User: The target is an SCP domain-containing protein from Magnoliopsida.

Target sequence: MPRTIPRTFSTRTARALVGVGPMTWDDNVAAYAQNYANQRAGDCNLIHSGGQYGENLFWGWDADYSAADAVNSWVSEAADYDYNSNTCAAGKQCGHYTQVVWRNSVRLGCTKVGCNNGGIFIICNYDPPGNFIVQTPY

Starting minibinder: MSKLKASFTVVIPPSEEFLEDLKEKFGKIGAEVTISEEAYEEEDSEYREIEISVDAEKFQEFVKILKELKEKYPDEFDENAKIGMSAYSEQ

Backbone model:
């Protein structure tokens, strides 16, 4: 059995834990995510779209991944994030989590596509974008 | 932003041949390989986690190596393991 997080977090749940309001699903943001994912399906390179939205990318292999799996992976970074200093533990990444809980990001759209070269590509876009350097997420 | 991290679970004890080949192949693309000192126990099996950190531009080489290792050492990979990598954007 693969190791699983004892409690599954959604974007709504993770934001509520830190006192940030939920995001609203936005069809335009989701259409953007779908269009970009379709462009990436050939190689599934983890290259950002470079557009106006905040963006979390996930690639998974050798299993059927869901959007919830991707979000849970991103939120797990909370354990490495120190809000008071706005820093991430040495050698770790926290920027997926900080985007998920970014207070000013209020519109969300995500999609999942299968990769021609194998695996599953999942993208979530956030509007307005978060992760401004130096700023705390909430 | 330029680094991707993947983690996956191996059955304990993994073969020495597998670990040496894994480190050699990922080392050739500049990846950093970390094997957890802590073991997990689930359903009477013991596991360790391997974490691989690699430059984002090497993603396709990473995927090729991963497929090669699974083909050569199918019994070393946990059948239920999830292998994933992520990237996030900054402003």
């Amino acid at each position: 059995m693969p190791r699983t997080i004892p409690r599954t977090f959604s974007t709504r749940t993770a934001r509520a834990l830190v006192g940030v309001g939920p995001m609203t699903w936005d069809d335009n943001v989701a259409a953007y995510a779908q269009n970009y994912a379709n462009q990436r399906a050939g190689d599934c390179n983890l290259i950002h779209s470079g557009g106006q939205y905040g963006e979390n990318l996930f690639w998974g292999w050798d299993a059927d991944y869901s959007a919830a799996d991707a979000v849970n992976s991103w939120v797990s970074e909370a354990a490495d994030y120190d809000y008071n200093s706005n820093t991430c533990a040495a050698g770790k990444q926290c920027g997926h989590y900080t985007q998920v809980v970014w207070r000013n990001s209020v519109r969300l759209g995500c999609t999942k596509v299968g990769c021609n070269n194998g695996g599953i590509f999942i993208i979530c876009n956030y509007d307005p974008p978060g992760n401004f350097i130096v700023q705390t997420p909430y | 932003m330029s680094k991707l991290k993947a983690s996956f679970t191996v059955v304990i004890p993994p073969s020495e041949e597998f670990l040496e080949d894994l480190k050699e192949k990922f080392g050739k693309i500049g990846a950093e390989v970390t094997i957890s000192e802590e073991a997990y126990e689930e359903e009477d099996s013991e596991y360790r986690e391997i974490e691989i950190s690699v430059d984002a531009e090497k993603f396709q080489e990473f995927v090729k190596i991963l497929k090669e290792l699974k083909e050569k050492y199918p019994d070393e990979f946990d059948e239920n393991a999830k292998i994933g990598m992520s990237a996030y954007s900054e402003q």

Reply: All structures and binding effects here are computational predictions, not experimental findings.

User: Is L66I with Y88I predicted to be favourable for binding?

Reply: No, unfavourable. The binder's helical L66 rests against the target's W61, a contact that isoleucine loses. On the binder's last strand, Y88 lies against the target's Q93, G95 and H96; isoleucine keeps the backbone hydrogen bonds but misses G95. Either loss could matter. The starting design remains the reference.

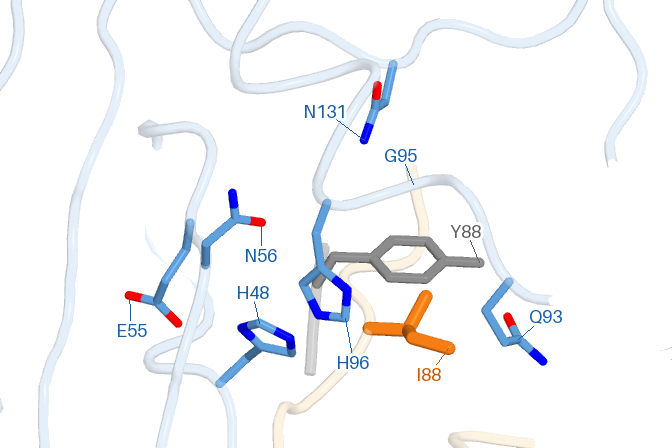
Y88I near the target's Q93, G95 and H96, with the old side chain gray, the new one orange and target residues blue. Each close-up shows one of several predicted models, with close polar atoms joined by dashes; the text follows the consensus of the predictions, so the two can differ.

User: Does the L66R and K70H variant improve predicted binding?

Reply: No, it is a large regression. Both original residues touch the target's W61, and K70 forms a salt bridge with its D62. The variant cannot be placed reliably, so its contacts are unknown. Arginine may bring charge into a hydrophobic patch, while the shorter, mostly neutral histidine may fail to pair with D62.

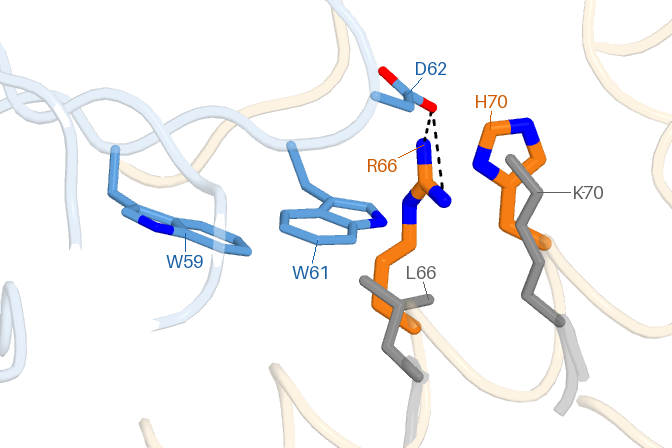
L66R and K70H beside the target's W59, W61 and D62.

User: What's the modelled outcome of Y40M with K70R?

Reply: No meaningful shift. Binder position 40 has no lasting target contact with either residue. Arginine, long and positive like lysine, preserves both the packing against the target's W61 and the salt bridge to D62. The reference keeps K70.

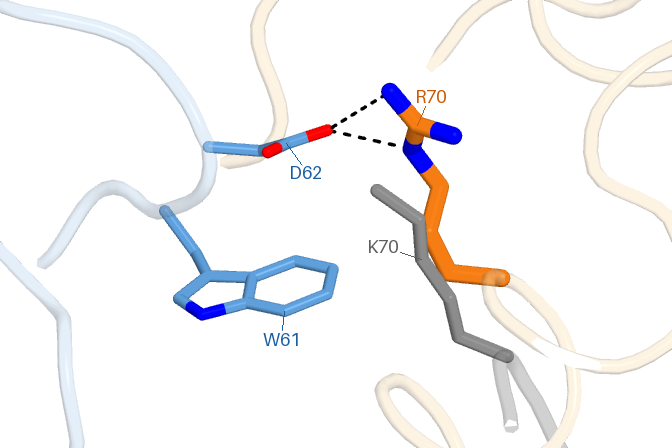
K70R with the target's W61 and D62.

User: Is the Y47L and Y88N variant expected to bind more strongly or more weakly than the reference?

Reply: More weakly. The binder's Y47 only grazes the target's M1, and leucine loses that touch. N88 keeps the backbone hydrogen bonds but no longer reaches the target's Q93, and the binder's Q91 leaves the target's P129. Losing the broad aromatic ring at 88 is the likelier cause.

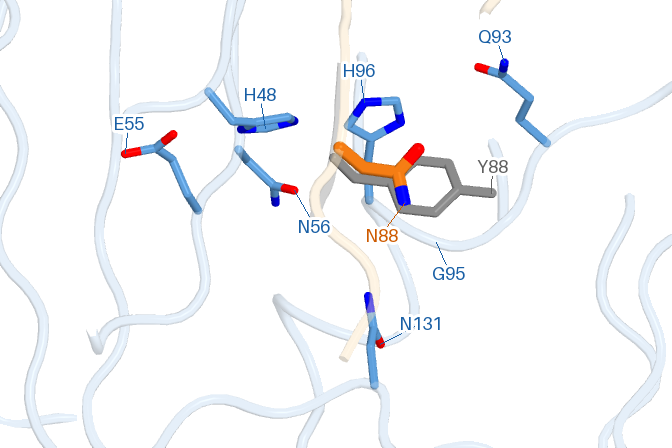
Y88N near the target's H48, Q93, G95 and H96.

User: Good or bad for predicted binding: N80Q with A87T?

Reply: Neither. The binder's loop residue N80 gives up only a faint touch on the target's P2. T87 retains alanine's contacts with the target's L57 and H96, adds packing against L46 and H48, and hydrogen-bonds to H48. A slightly larger side chain seems to fit, but the extra contacts bring no net gain, and neither mutation is kept.

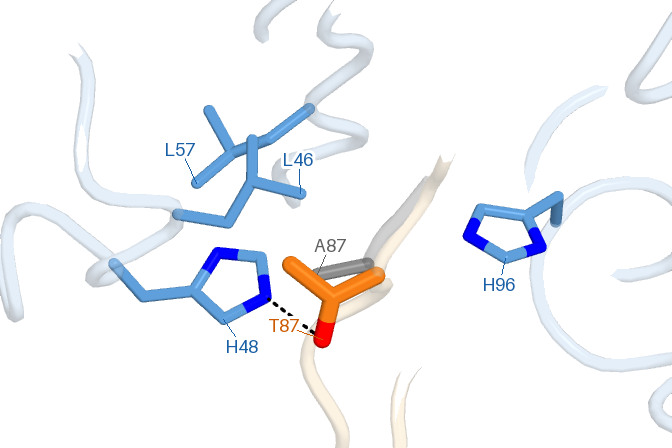
A87T among the target's L46, H48, L57 and H96.

User: Does E49G with I83K weaken binding in the prediction?

Reply: Yes. Binder position 49 makes no stable target contact either way. K83 keeps isoleucine's packing and backbone pairing with the target's W61 and adds a salt bridge to D62, so the contacts don't explain the decline. Both positions lie in strands, which glycine and the loss of a branched hydrophobic residue could destabilize.

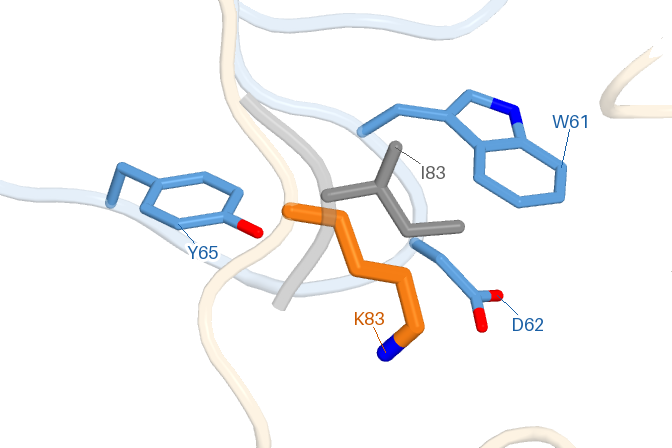
I83K beside the target's W61, D62 and Y65.

User: Is Y40I a favourable mutation in the model?

Reply: It is neutral. Neither residue engages the target consistently from this binder strand, so the ring appears dispensable. The reference is unchanged.

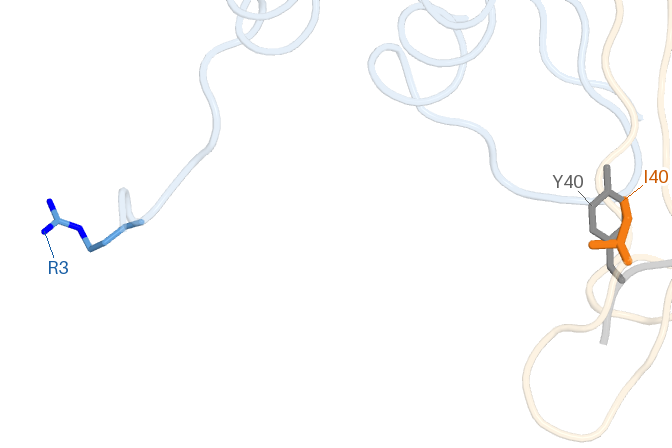
Y40I with the target's R3.

User: Is L4F with F59Y a predicted improvement?

Reply: No, a regression. The binder's L4 touches the target's L46, and the binder's F59 nestles against the target's C44, N45 and W59. The variant's placement is too uncertain to assign new contacts. Both mutations add bulk and may crowd this patch.

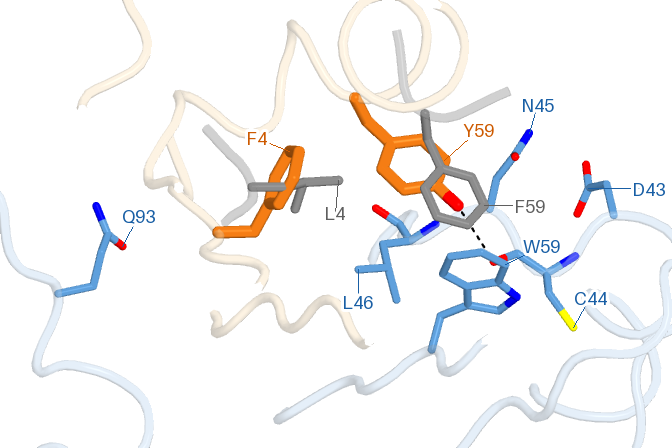
F59Y and L4F near the target's C44, N45, L46 and W59.

User: What's the computed outcome of F59M with Y88R?

Reply: A reduction in binding. The binder's M59 trades contact with the target's C44 for L46, while R88 holds on to the target's G95 and H96 but loses Q93. Flexible chains may cover these surfaces less well than rings do, though the two effects can't be separated.

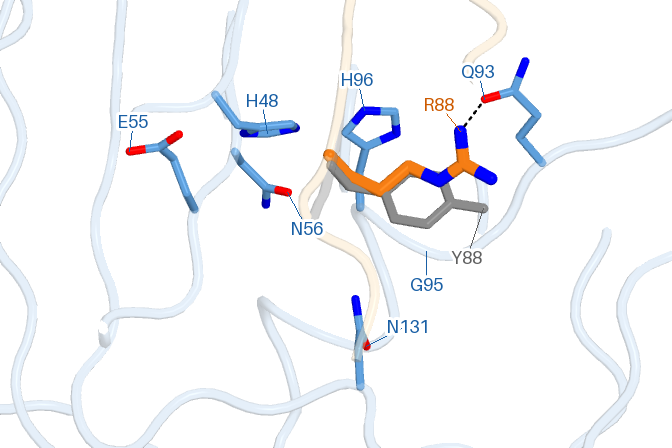
Y88R near the target's Q93, G95 and H96.

User: Is the E42D and D78S variant a stronger or weaker binder in the prediction?

Reply: Neither, about on par with the reference. The binder's E42 and D78 merely brush the target's N-terminus, and their replacements lose those contacts, which apparently contribute little.

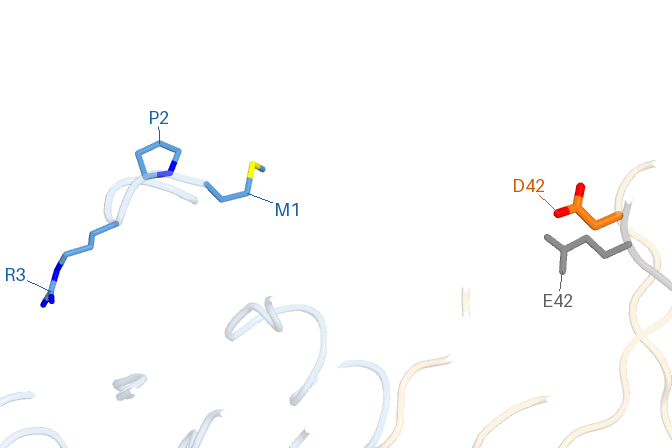
E42D with the target's M1, P2 and R3.

User: Good or bad for modelled binding: E43K?

Reply: Neither. This binder loop position has no persistent target contact with either charge. Elsewhere, the salt bridge from the binder's K82 to the target's D69 disappears without evident cost. The starting design is still the reference.

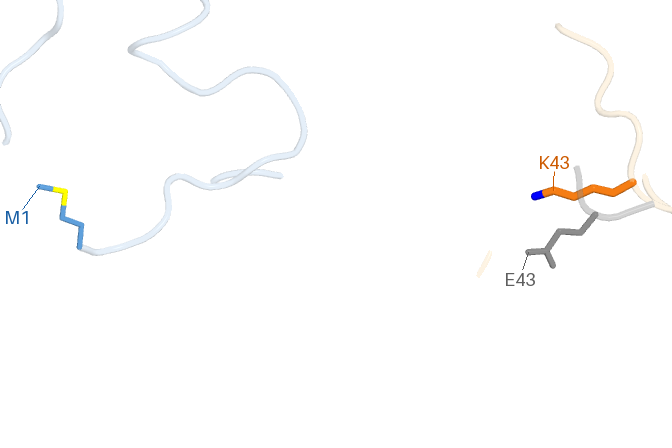
E43K with the target's M1.

User: Is M85V with E90R expected to weaken binding?

Reply: No, to strengthen it. The binder's M85 pairs with the target's W59 through its backbone; valine keeps that pairing and adds packing against L46 and W59. Its branched shape also suits a strand. Near the binder's tail, E90 only skims the target's N131 and I133, whereas R90 lies against I133. Either mutation may help, and both enter the new reference.

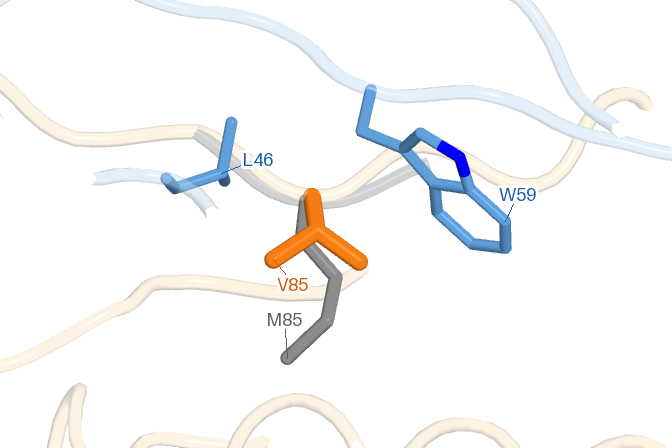
M85V beside the target's L46 and W59.

User: Is G84I predicted to be favourable?

Reply: Yes, favourable. The binder's G84, lacking a side chain, makes only glancing contact with the target's F58, W59 and G60. Isoleucine reaches the rings of the target's F58 and Y65, probably covering exposed hydrophobic surface while steadying the strand. The gain comes from this mutation alone, and it joins the reference.

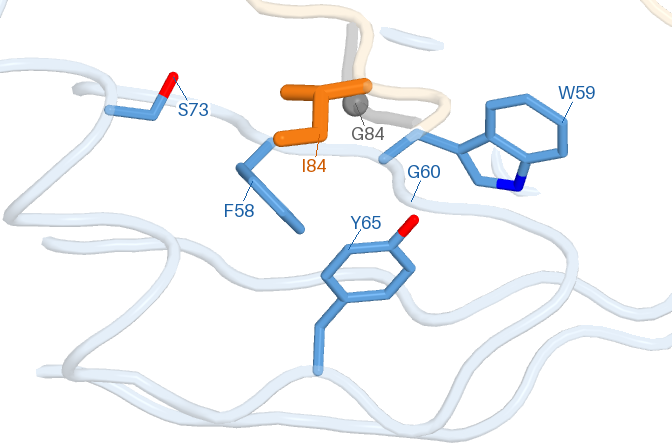
G84I near the target's F58, W59, G60 and Y65.

User: Does V85Y with Y88Q improve computed binding?

Reply: No, it is a large regression, and the binder shifts on the target. Its Y85 still touches the target's L46 and W59, but may be too bulky there. Q88 retains the backbone hydrogen bonds yet loses all of tyrosine's packing against the target's Q93, G95 and H96.

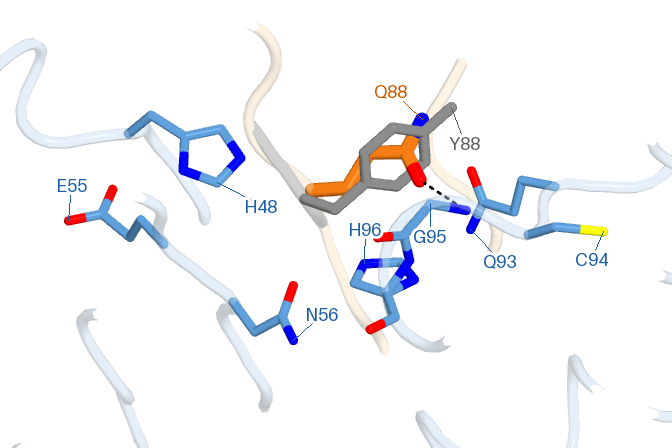
Y88Q near the target's H48, Q93, G95 and H96.

User: What's the predicted outcome of E51S with A87G?

Reply: A large reduction. Serine removes the salt bridge between the binder's E51 and the target's K92. G87 keeps its backbone hydrogen bonds but loses alanine's methyl contact with the target's L57, perhaps leaving a gap and loosening the strand. Both could contribute.

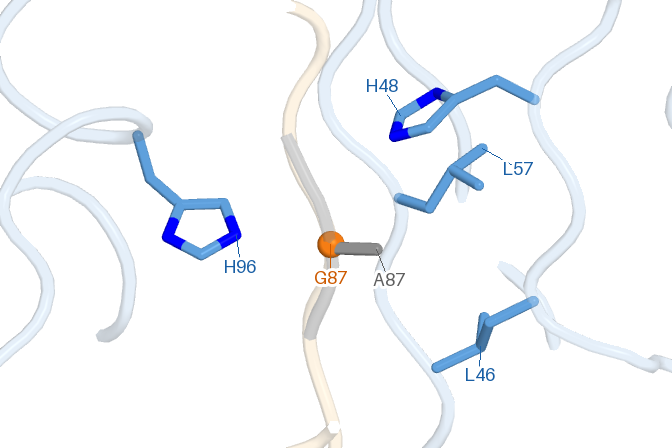
A87G among the target's L46, H48, L57 and H96.

User: Is the F59M and A81R variant modelled as stronger or weaker than the reference?

Reply: Much weaker. Methionine again loses the target's C44, and the neighbouring binder residue Q60 loses its hydrogen bonds to the target's D43 and N45. R81 gives up alanine's light touch on the target's Y65. The ring at 59 may help position the binder's helix, although arginine could share the blame.

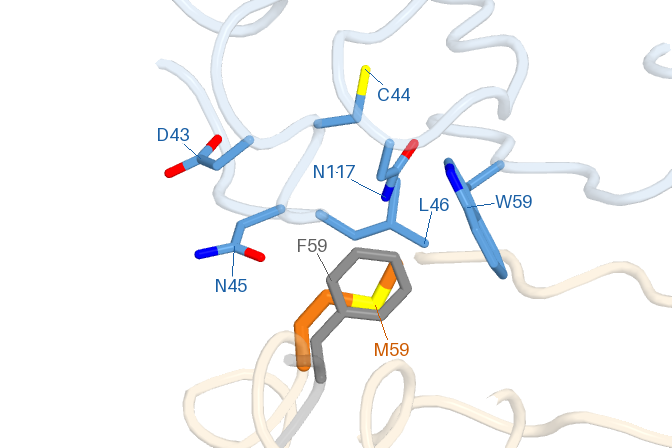
F59M near the target's D43, C44, N45 and W59.

User: Good or bad for expected binding: A81V with K82R?

Reply: Good. The binder's V81, like alanine, only grazes the target's Y65. K82 also just brushes that ring in the reference, but R82 settles against it, plausibly because arginine's flat, charged end suits an aromatic surface. The E51 salt bridge to the target's K92 disappears, so it seems inessential. Neither mutation is tested alone, and both enter the reference.

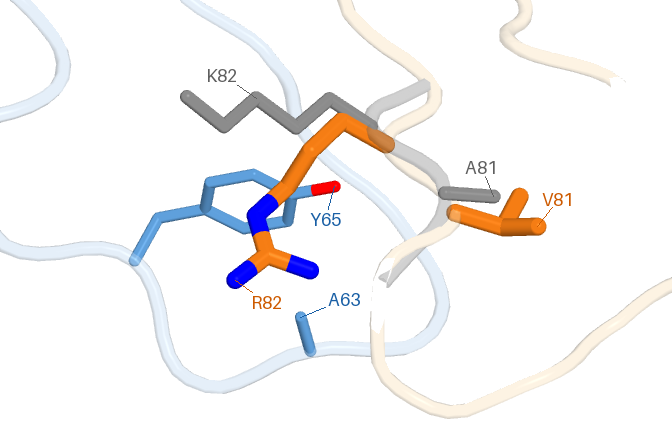
K82R and A81V beside the target's A63 and Y65.

User: Does I84V with S86R weaken predicted binding?

Reply: Yes. The binder's V84 still touches the target's F58 and Y65, with a smaller side chain. R86 gains hydrogen bonds to the target's S73 and a salt bridge to E77, but loses serine's hydrogen bonds to W74 and the L57 backbone. Those may be worth more than the new contacts, or valine may fill its site less well.

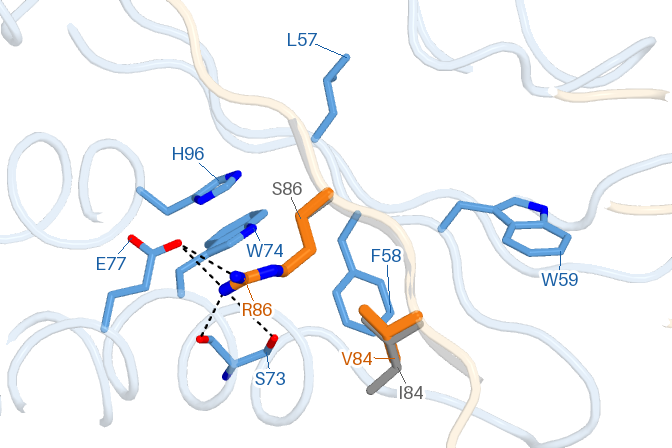
S86R and I84V near the target's L57, F58, S73, W74 and E77.

User: Which design is best overall, and what does this target want?

Reply: The best carries A81V, K82R, G84I, M85V and E90R. It is predicted to bind far better than the start, with a confidently modelled interface.

Final sequence: MSKLKASFTVVIPPSEEFLEDLKEKFGKIGAEVTISEEAYEEEDSEYREIEISVDAEKFQEFVKILKELKEKYPDEFDENVRIIVSAYSRQ

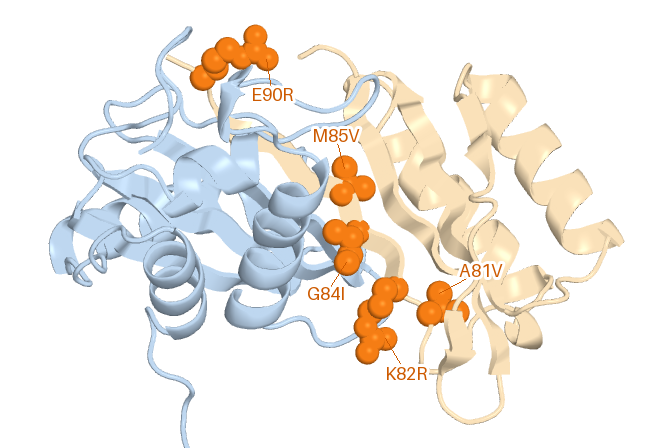
The final complex, with the target pale blue, the binder pale orange and the mutated side chains as orange spheres.

The predictions favor a binder strand whose backbone pairs with the target's E55, L57, W59 and W61. Along it, they favor branched hydrophobic residues at binder positions 83 to 85, most clearly I84 against the target's F58 and Y65, with R82 also meeting Y65. Next come a small hydrogen-bonding S86, alanine or threonine at 87, and the ring of Y88 over the target's Q93, G95 and H96.

On the binder's helix, they favor F59 and L66 against the patch around the target's W59 and W61, and lysine or arginine at 70 for its D62. Peripheral binder positions 40, 42, 43 and 78 seem to matter little.

They disfavor replacing the binder's F59 or Y88, glycine at 87, bulky residues at 85 or 86, and positive charge at 66 or 83, though each warning rests on paired mutations. Close hydrophobic packing along the paired strand appears more rewarding than extra salt bridges.